Redesigning a minibinder against a DUF4911 domain-containing protein

The target is a DUF4911 domain-containing protein from a Syntrophobacteraceae bacterium.

Target sequence: MPDVIPTHCTVWHLIIRPREIHFLRFILEAYEGVATLTTLEPKLGLIRLNIARGCEGEVEMILKGEEGRLQYRFMQTARVGSHPRGASS

Starting minibinder sequence: DLAEPESAAEARYQLRQIREALARHERRAKRYGASPEARETISDIRLVVRNAERQVRELERRERRAAA

Structure prediction before any mutation:
């Protein structure tokens, strides 16, 4: 478990082409610290993005730049994801 | 926009797919037990269902108004 704990992150849920989950994860990893990707349901292509505070614009640019490939159909902006949580309090 | 269904029918189809995914995860958790990770996944999918339901209601309302 990492000990570095962001106070807040922005959570988005997307449905993308299942085949492109690995591609999106690779891109996000190349932009160290902007977002992490969790696969919720691989057969549907349902994923969760945990976006570092202040990085929402960069993630939007990445998604729009790869729109044709990702073919994402559903995007939700969720509020606070305290993730992973620090412990105290 | 590219993230939003263009019709209530499309939104209902998408909602059905998400509900089926949720049901599969819940059945597996009931049958085999749920790890903390599986519980978190189910919690996330439930949130997605609520958002998709809201989206369906908005599109149905919009289409009813346009048809009047």
């Amino acid at each position: 478990m990492p000990d570095v704990i962001p106070t807040h992150c922005t959570v988005w849920h997307l449905i993308i082409r299942p085949r492109e989950i690995h591609f999106l994860r690779f891109i996000l990893e190349a932009y160290e610290g902007v977002a992490t990707l969790t696969t919720l349901e691989p057969k549907l292509g349902l994923i969760r993005l945990n976006i570092a505070r202040g990085c929402e614009g960069e993630v939007e640019m990445i998604l729009k730049g790869e729109e044709g490939r990702l073919q994402y159909r559903f995007m939700q902006t969720a509020r606070v994801g305290s993730h992973p949580r620090g412990a105290s309090s | 926009d590219l993230a939003e269904p263009e019709s209530a029918a499309e939104a209902r189809y998408q909602l059905r797919q998400i509900r089926e995914a949720l049901a599969r995860h819940e059945r597996r958790a009931k049958r085999y037990g749920a790890s903390p990770e599986a519980r978190e996944t189910i919690s996330d999918i439930r949130l997605v269902v609520r958002n998709a339901e809201r989206q369906v209601r908005e599109l149905e309302r919009r289409e009813r108004r346009a048809a009047a």

Every structure and every shift in binding described here comes from computation, and none has been measured.

1. Engineered into the starting design, our first lead, E4→F + A21→I + L47→F + N51→T greatly loosens predicted binding. Each new side chain finds a partner on the target: F4 meets M75, I21 adds L44, F47 reaches past H13 to T77 and R79, and T51 trades Q76 for T77. However, binder D44 loses its hydrogen bond to target H13, and binder V48 leaves target L46. Those losses may outweigh the added packing, though no single change can be blamed.

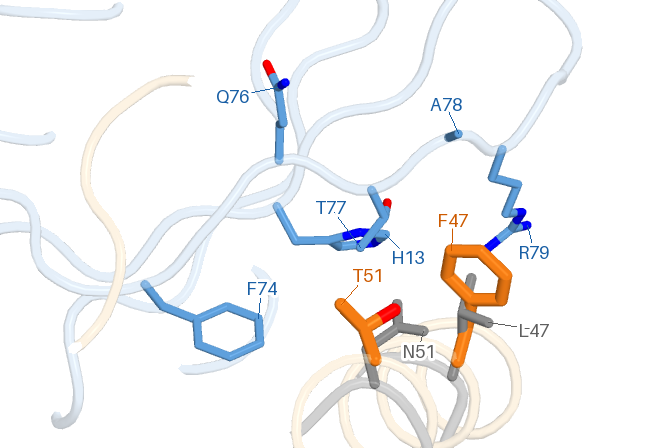
N51→T and L47→F, with old side chains in gray, new ones in orange, and target residues including H13, Q76, T77 and R79 in blue. The close-ups each come from a single predicted structure, whose polar contacts are dashed; the description keeps to bonds found in a majority of the models.

2. The N51→H variant's computed affinity seems about the same as the current lead's. On the binder's second helix, asparagine rests against target Q76, whereas histidine lies against target M75 and hydrogen-bonds to its backbone. Binder L47 also slips off target H13, so this looks like an even trade, and it is not kept.

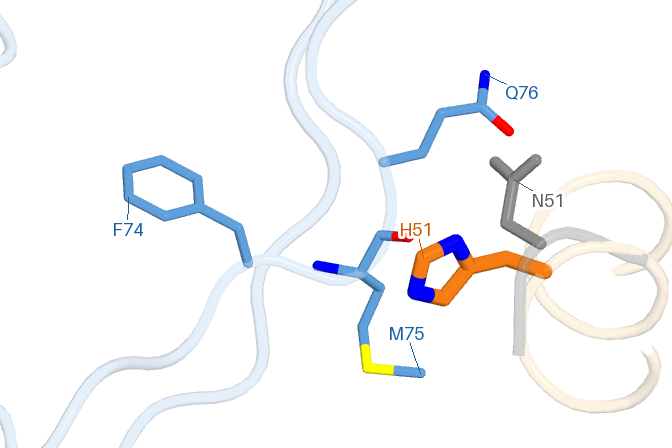
N51→H beside target F74, M75 and Q76.

3. Should the binder carry A52→N, its affinity is expected to fall. This second-helix alanine has no stable contact with the target, and asparagine only grazes target M75. Binder L47 again leaves target H13, but that happens without a net penalty in variant 2, so the contacts do not fully explain the drop.

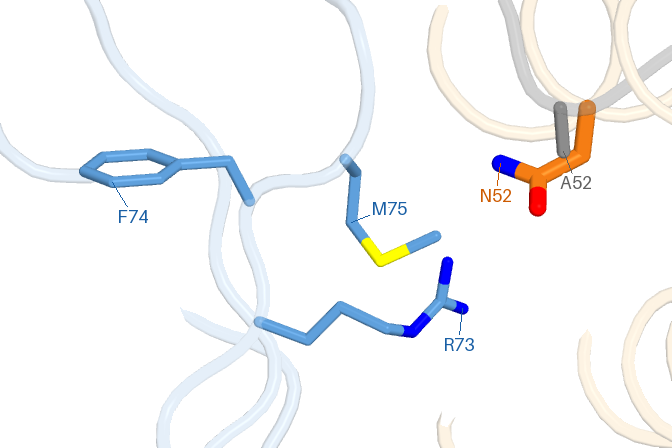
A52→N with target R73, F74 and M75.

4. Within the binder, L2→I + D44→N + Q55→F decreases predicted affinity. On the second helix, N44 keeps the hydrogen bond to target H13 but, being neutral, cannot keep aspartate's salt bridge to target R48. Binder I2 finds no lasting partner, while F55 settles against target R73. The missing charge is a plausible cause, although this variant does not isolate it.

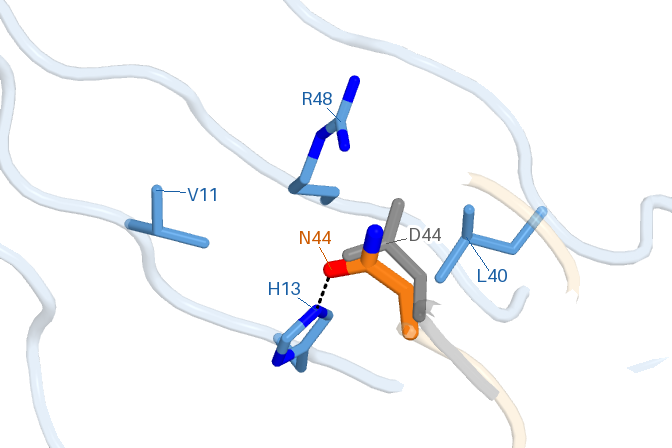
D44→N among target V11, H13, L40 and R48.

5. A3→R + D44→I + V48→K is worth a look, because it severely impairs modelled binding. The binder adopts a different pose, in which I44 lies against target H13, L46, M75 and T77 but makes neither of aspartate's polar bonds. Binder V48 normally nestles against target H13 and L46, whereas lysine ends up near the positive target R73. Both the lost acid and charge repulsion could contribute.

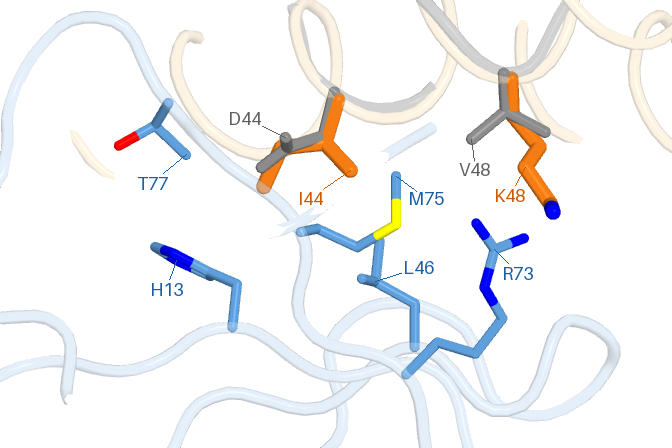
D44→I and V48→K with target H13, L46, R73, M75 and T77, the old binder overlaid on the new pose.

6. Introduced into the current lead, D44→T loosens predicted binding. Threonine touches target H13 and L40, but the hydrogen bond to H13 and the salt bridge to target R48 are gone. The pose shifts, gaining contacts at the binder's N-terminus while losing some on both helices. As a lone change, this is more direct evidence that the acid matters. The starting design remains the lead.

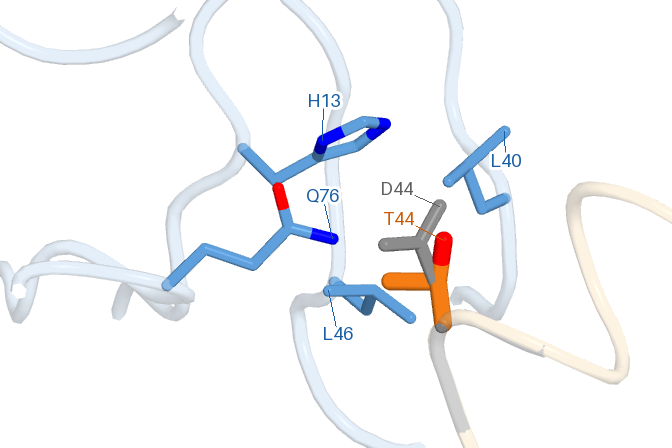
D44→T with target H13, L40, L46 and Q76, the old binder overlaid on the new pose.

7. The D1→S + A3→K + E40→D variant's predicted affinity appears higher than the current lead's. The binder's loosely engaged N-terminal loop now takes hold: S1 makes a backbone hydrogen bond to target E60, K3 pairs backbone to backbone with target F74, and L2 tucks against target W12 and L63. On the second helix, position 40 switches its salt bridge from target R48 to R85. Anchoring the loop probably helps, even with K3 near the like-charged target R73. All three changes are carried forward.

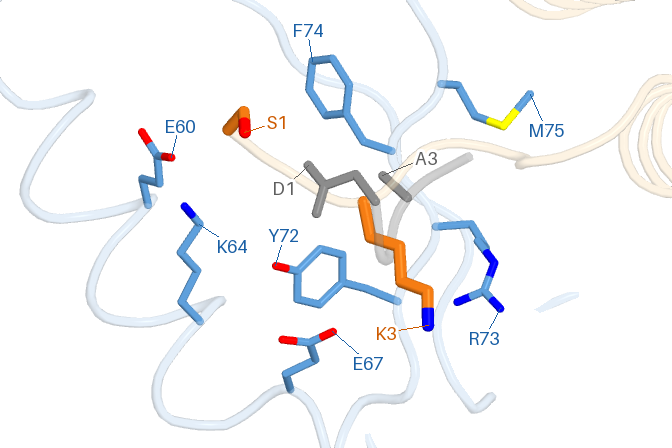
A3→K and D1→S with target residues including E60, Y72, R73 and F74.

8. Should the binder carry E4→D + E10→R + E58→H, its affinity is expected to hold roughly steady. Position 4 lets go of target F74, and position 58 loses a faint touch on target Q76. On the first helix, position 10 swaps a salt bridge with target R73 for a like-charge encounter. The pose shifts, and binder L2 leaves target W12 and L63. These contacts do not explain the neutral result, and the lead is unchanged.

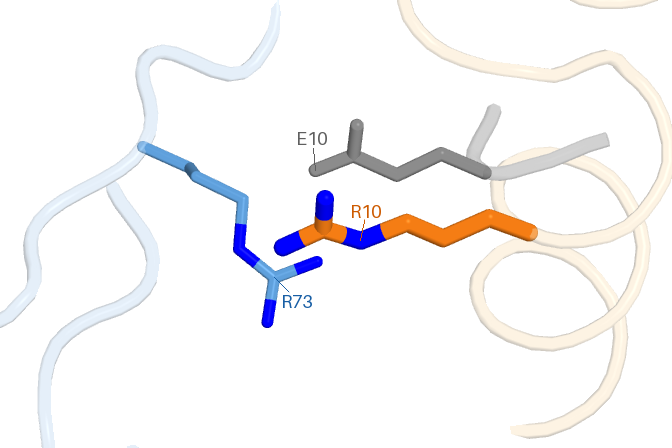
E10→R next to target R73.

9. In the binder's N-terminal loop, E4→G increases computed affinity. Glutamate leans on target F74, while glycine only brushes F74 and R73, so added contact is not the explanation. Glycine allows backbone angles that other residues disfavor, which may help the loop sit comfortably on the target. This variant becomes the current lead.

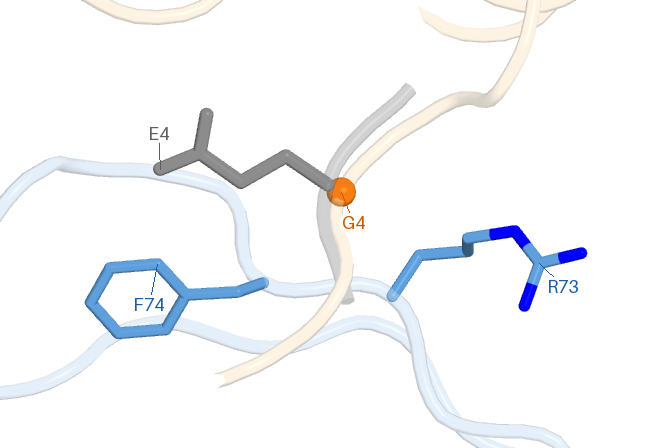
E4→G beside target R73 and F74.

10. K3→Q + E10→L + D40→E + I45→L deserves a look, because it sharply impairs predicted binding. Q3 retains the backbone bond to target F74, and position 40 has no stable contact either way. But L10 cannot form a salt bridge with target R73, and L45 gives up isoleucine's packing on target L40. Binder H25 also loses its hydrogen bond to the L40 backbone. Since variant 8 tolerates losing the R73 bridge, disruption around target L40 is the stronger suspect.

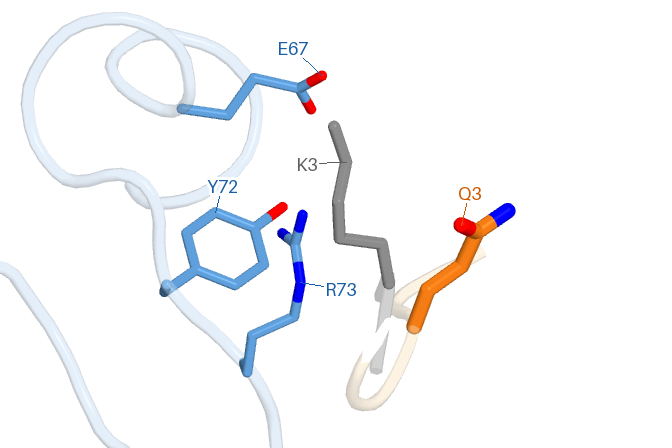
K3→Q with target E67, Y72 and R73.

11. Built into the current lead, L59→A weakens modelled binding. Neither side chain holds a contact with the target from this spot late in the second helix, yet binder L2 comes away from target L63 and K64. The effect looks indirect: perhaps the leucine supports the binder's own fold and so helps position the loop.

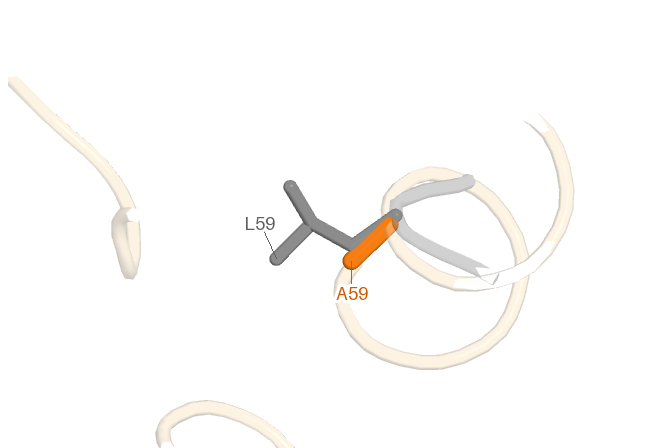
L59→A, the old binder overlaid on the new pose, with no target residue near enough to draw.

12. The V48→D variant's predicted affinity is, it seems, far lower than the current lead's. Valine sits on the second helix against target H13, L46 and M75. With aspartate, the binder cannot be placed reliably, so there are no new contacts to read. The likely problem is the cost of burying a charge against a largely nonpolar patch, which also fits variant 5's result with lysine here.

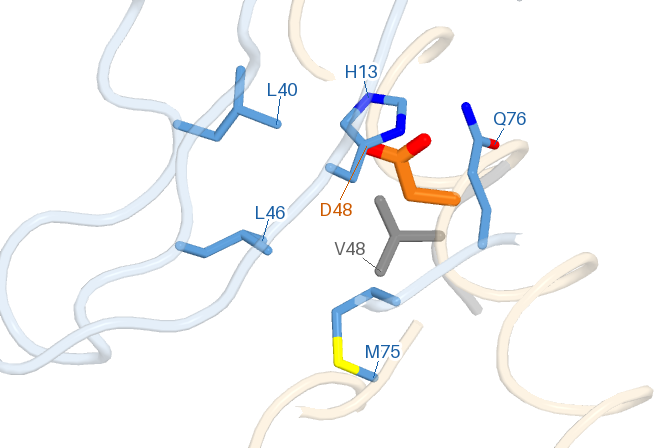
V48→D overlaid on the earlier design's pose, with target H13, L40, L46, M75 and Q76.

13. Should the binder carry T41→V, its affinity is predicted to stay about level. Threonine and valine have similar branched shapes, and both rest on target L40 from the second helix. The hydroxyl apparently adds little, and the lead keeps its threonine.

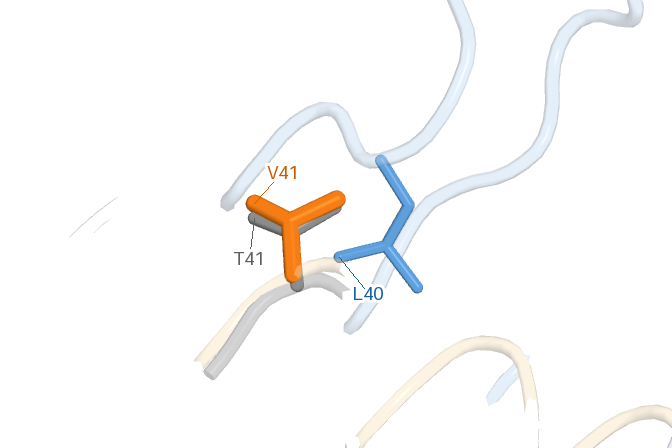
T41→V against target L40.

14. Within the binder, D44→I greatly decreases computed affinity. Isoleucine contacts target H13, L40 and L46 but forfeits the polar bonds to H13 and R48. The pose shifts, and binder L2 leaves target W12, E60 and L63. Binder D40 picks up a salt bridge with target R48, but that and the new packing appear to be poor substitutes for an acid at position 44.

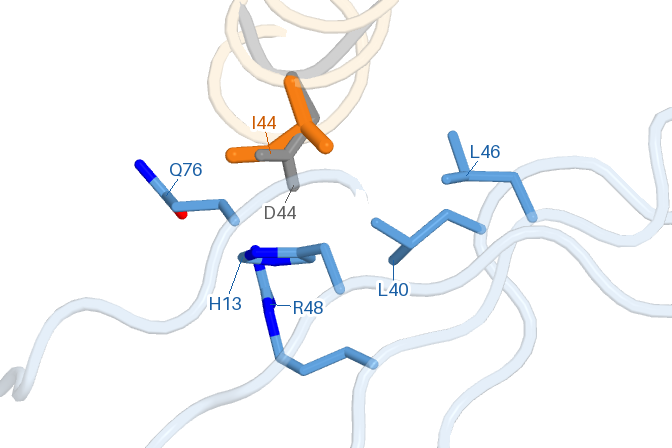
D44→I with target H13, L40, L46 and R48, the old binder overlaid on the new pose.

15. Q17→V + I18→T + D44→E + L47→S is worth a look, because it improves predicted binding. E44 preserves both the hydrogen bond to target H13 and the salt bridge to target R48, while S47 makes no lasting contact. On the first helix, V17 adds target I15 to that position's contact with L44, and position 18 moves from target I15 to M75. As the pose shifts, binder Y13 meets target R73, and binder Q14 and L2 gain hydrogen bonds to target F74 and E60, respectively. In exchange, binder K3 loses its bonds to target E67 and F74, and L2 leaves target L63. The credit cannot be divided, and all four changes enter the lead.

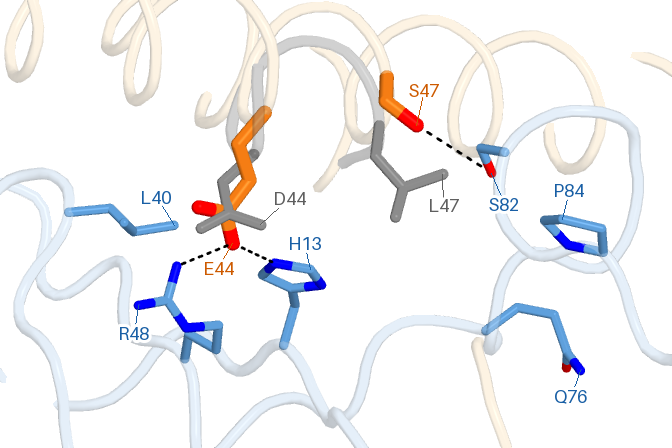
D44→E and L47→S with target residues including H13, L40 and R48.

16. Engineered into the current lead, V17→M + R24→D + R28→K drastically loosens modelled binding. In the lead, both first-helix arginines engage the negative target E41, R24 by packing and R28 through a salt bridge. D24 instead brings a like charge close, and K28 has no stable partner. M17 loses target I15 and only skims L44. The pose shifts, and the binder's loop loses its hydrogen bonds to target E60. Charge mismatch and poorer packing may both be at work.

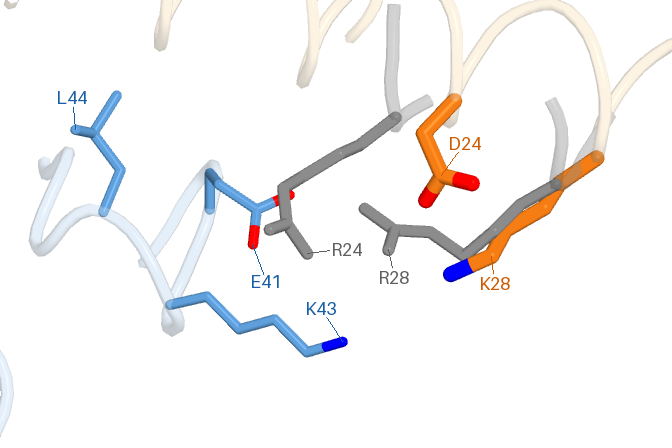
R24→D and R28→K with target E41, K43 and L44.

17. The Q14→M variant's computed affinity appears to match the current lead's. Methionine keeps this first-helix position against target I15 and M75 and adds R73, but loses glutamine's hydrogen bond to the target F74 backbone. Binder Y13 and Q55 also release target R73 and Q76, respectively. The new packing may offset those losses, and the change is not adopted.

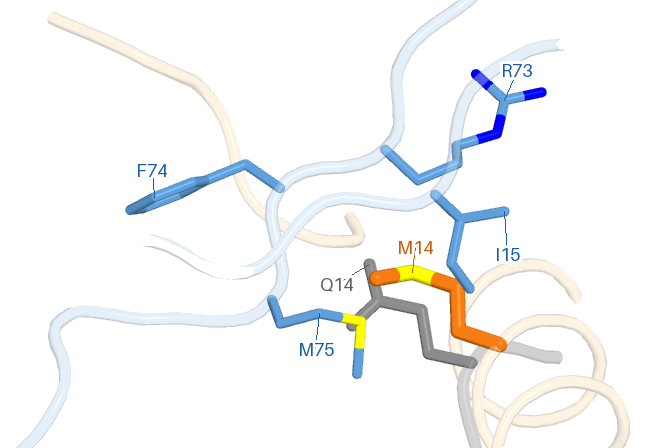
Q14→M among target I15, R73, F74 and M75.

The best design overall is variant 15, which carries D1→S + A3→K + E4→G + Q17→V + I18→T + E40→D + D44→E + L47→S. It is predicted to bind far better than the starting design, with a confidently modelled interface.

Final sequence: SLKGPESAAEARYQLRVTREALARHERRAKRYGASPEARDTISEIRSVVRNAERQVRELERRERRAAA

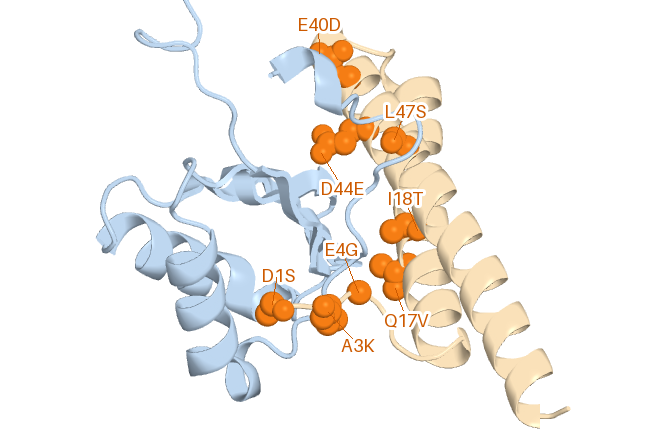
The whole final complex, with the target in pale blue, the binder in pale orange, and side chains that differ from the start as orange spheres.

So what does this target want from a binder? On the second helix, the predictions favor an acid at position 44, either aspartate or glutamate, to engage target H13 and R48 together. Every variant with a neutral residue there fares worse. They also favor nonpolar side chains close by, with V48 against target H13 and M75 and, less certainly, I45 against target L40 and L46. Position 41 accepts threonine or valine.

On the first helix, the favored design places V17 against target I15 and L44, H25 at the backbone of target L40, and R24 and R28 around target E41, although the evidence for these comes from combined changes. Position 14 takes glutamine or methionine. At the N-terminus, the predictions favor glycine at position 4 and a loop that hydrogen-bonds to target E60 while settling L2 among target W12, Y72 and F74.

The models argue against a charge at binder position 48, against trimming L59 to alanine despite its lack of target contact, and probably against an acid facing target E41. Extra hydrophobic contact is not predicted to pay when it costs position 44 its polar bonds.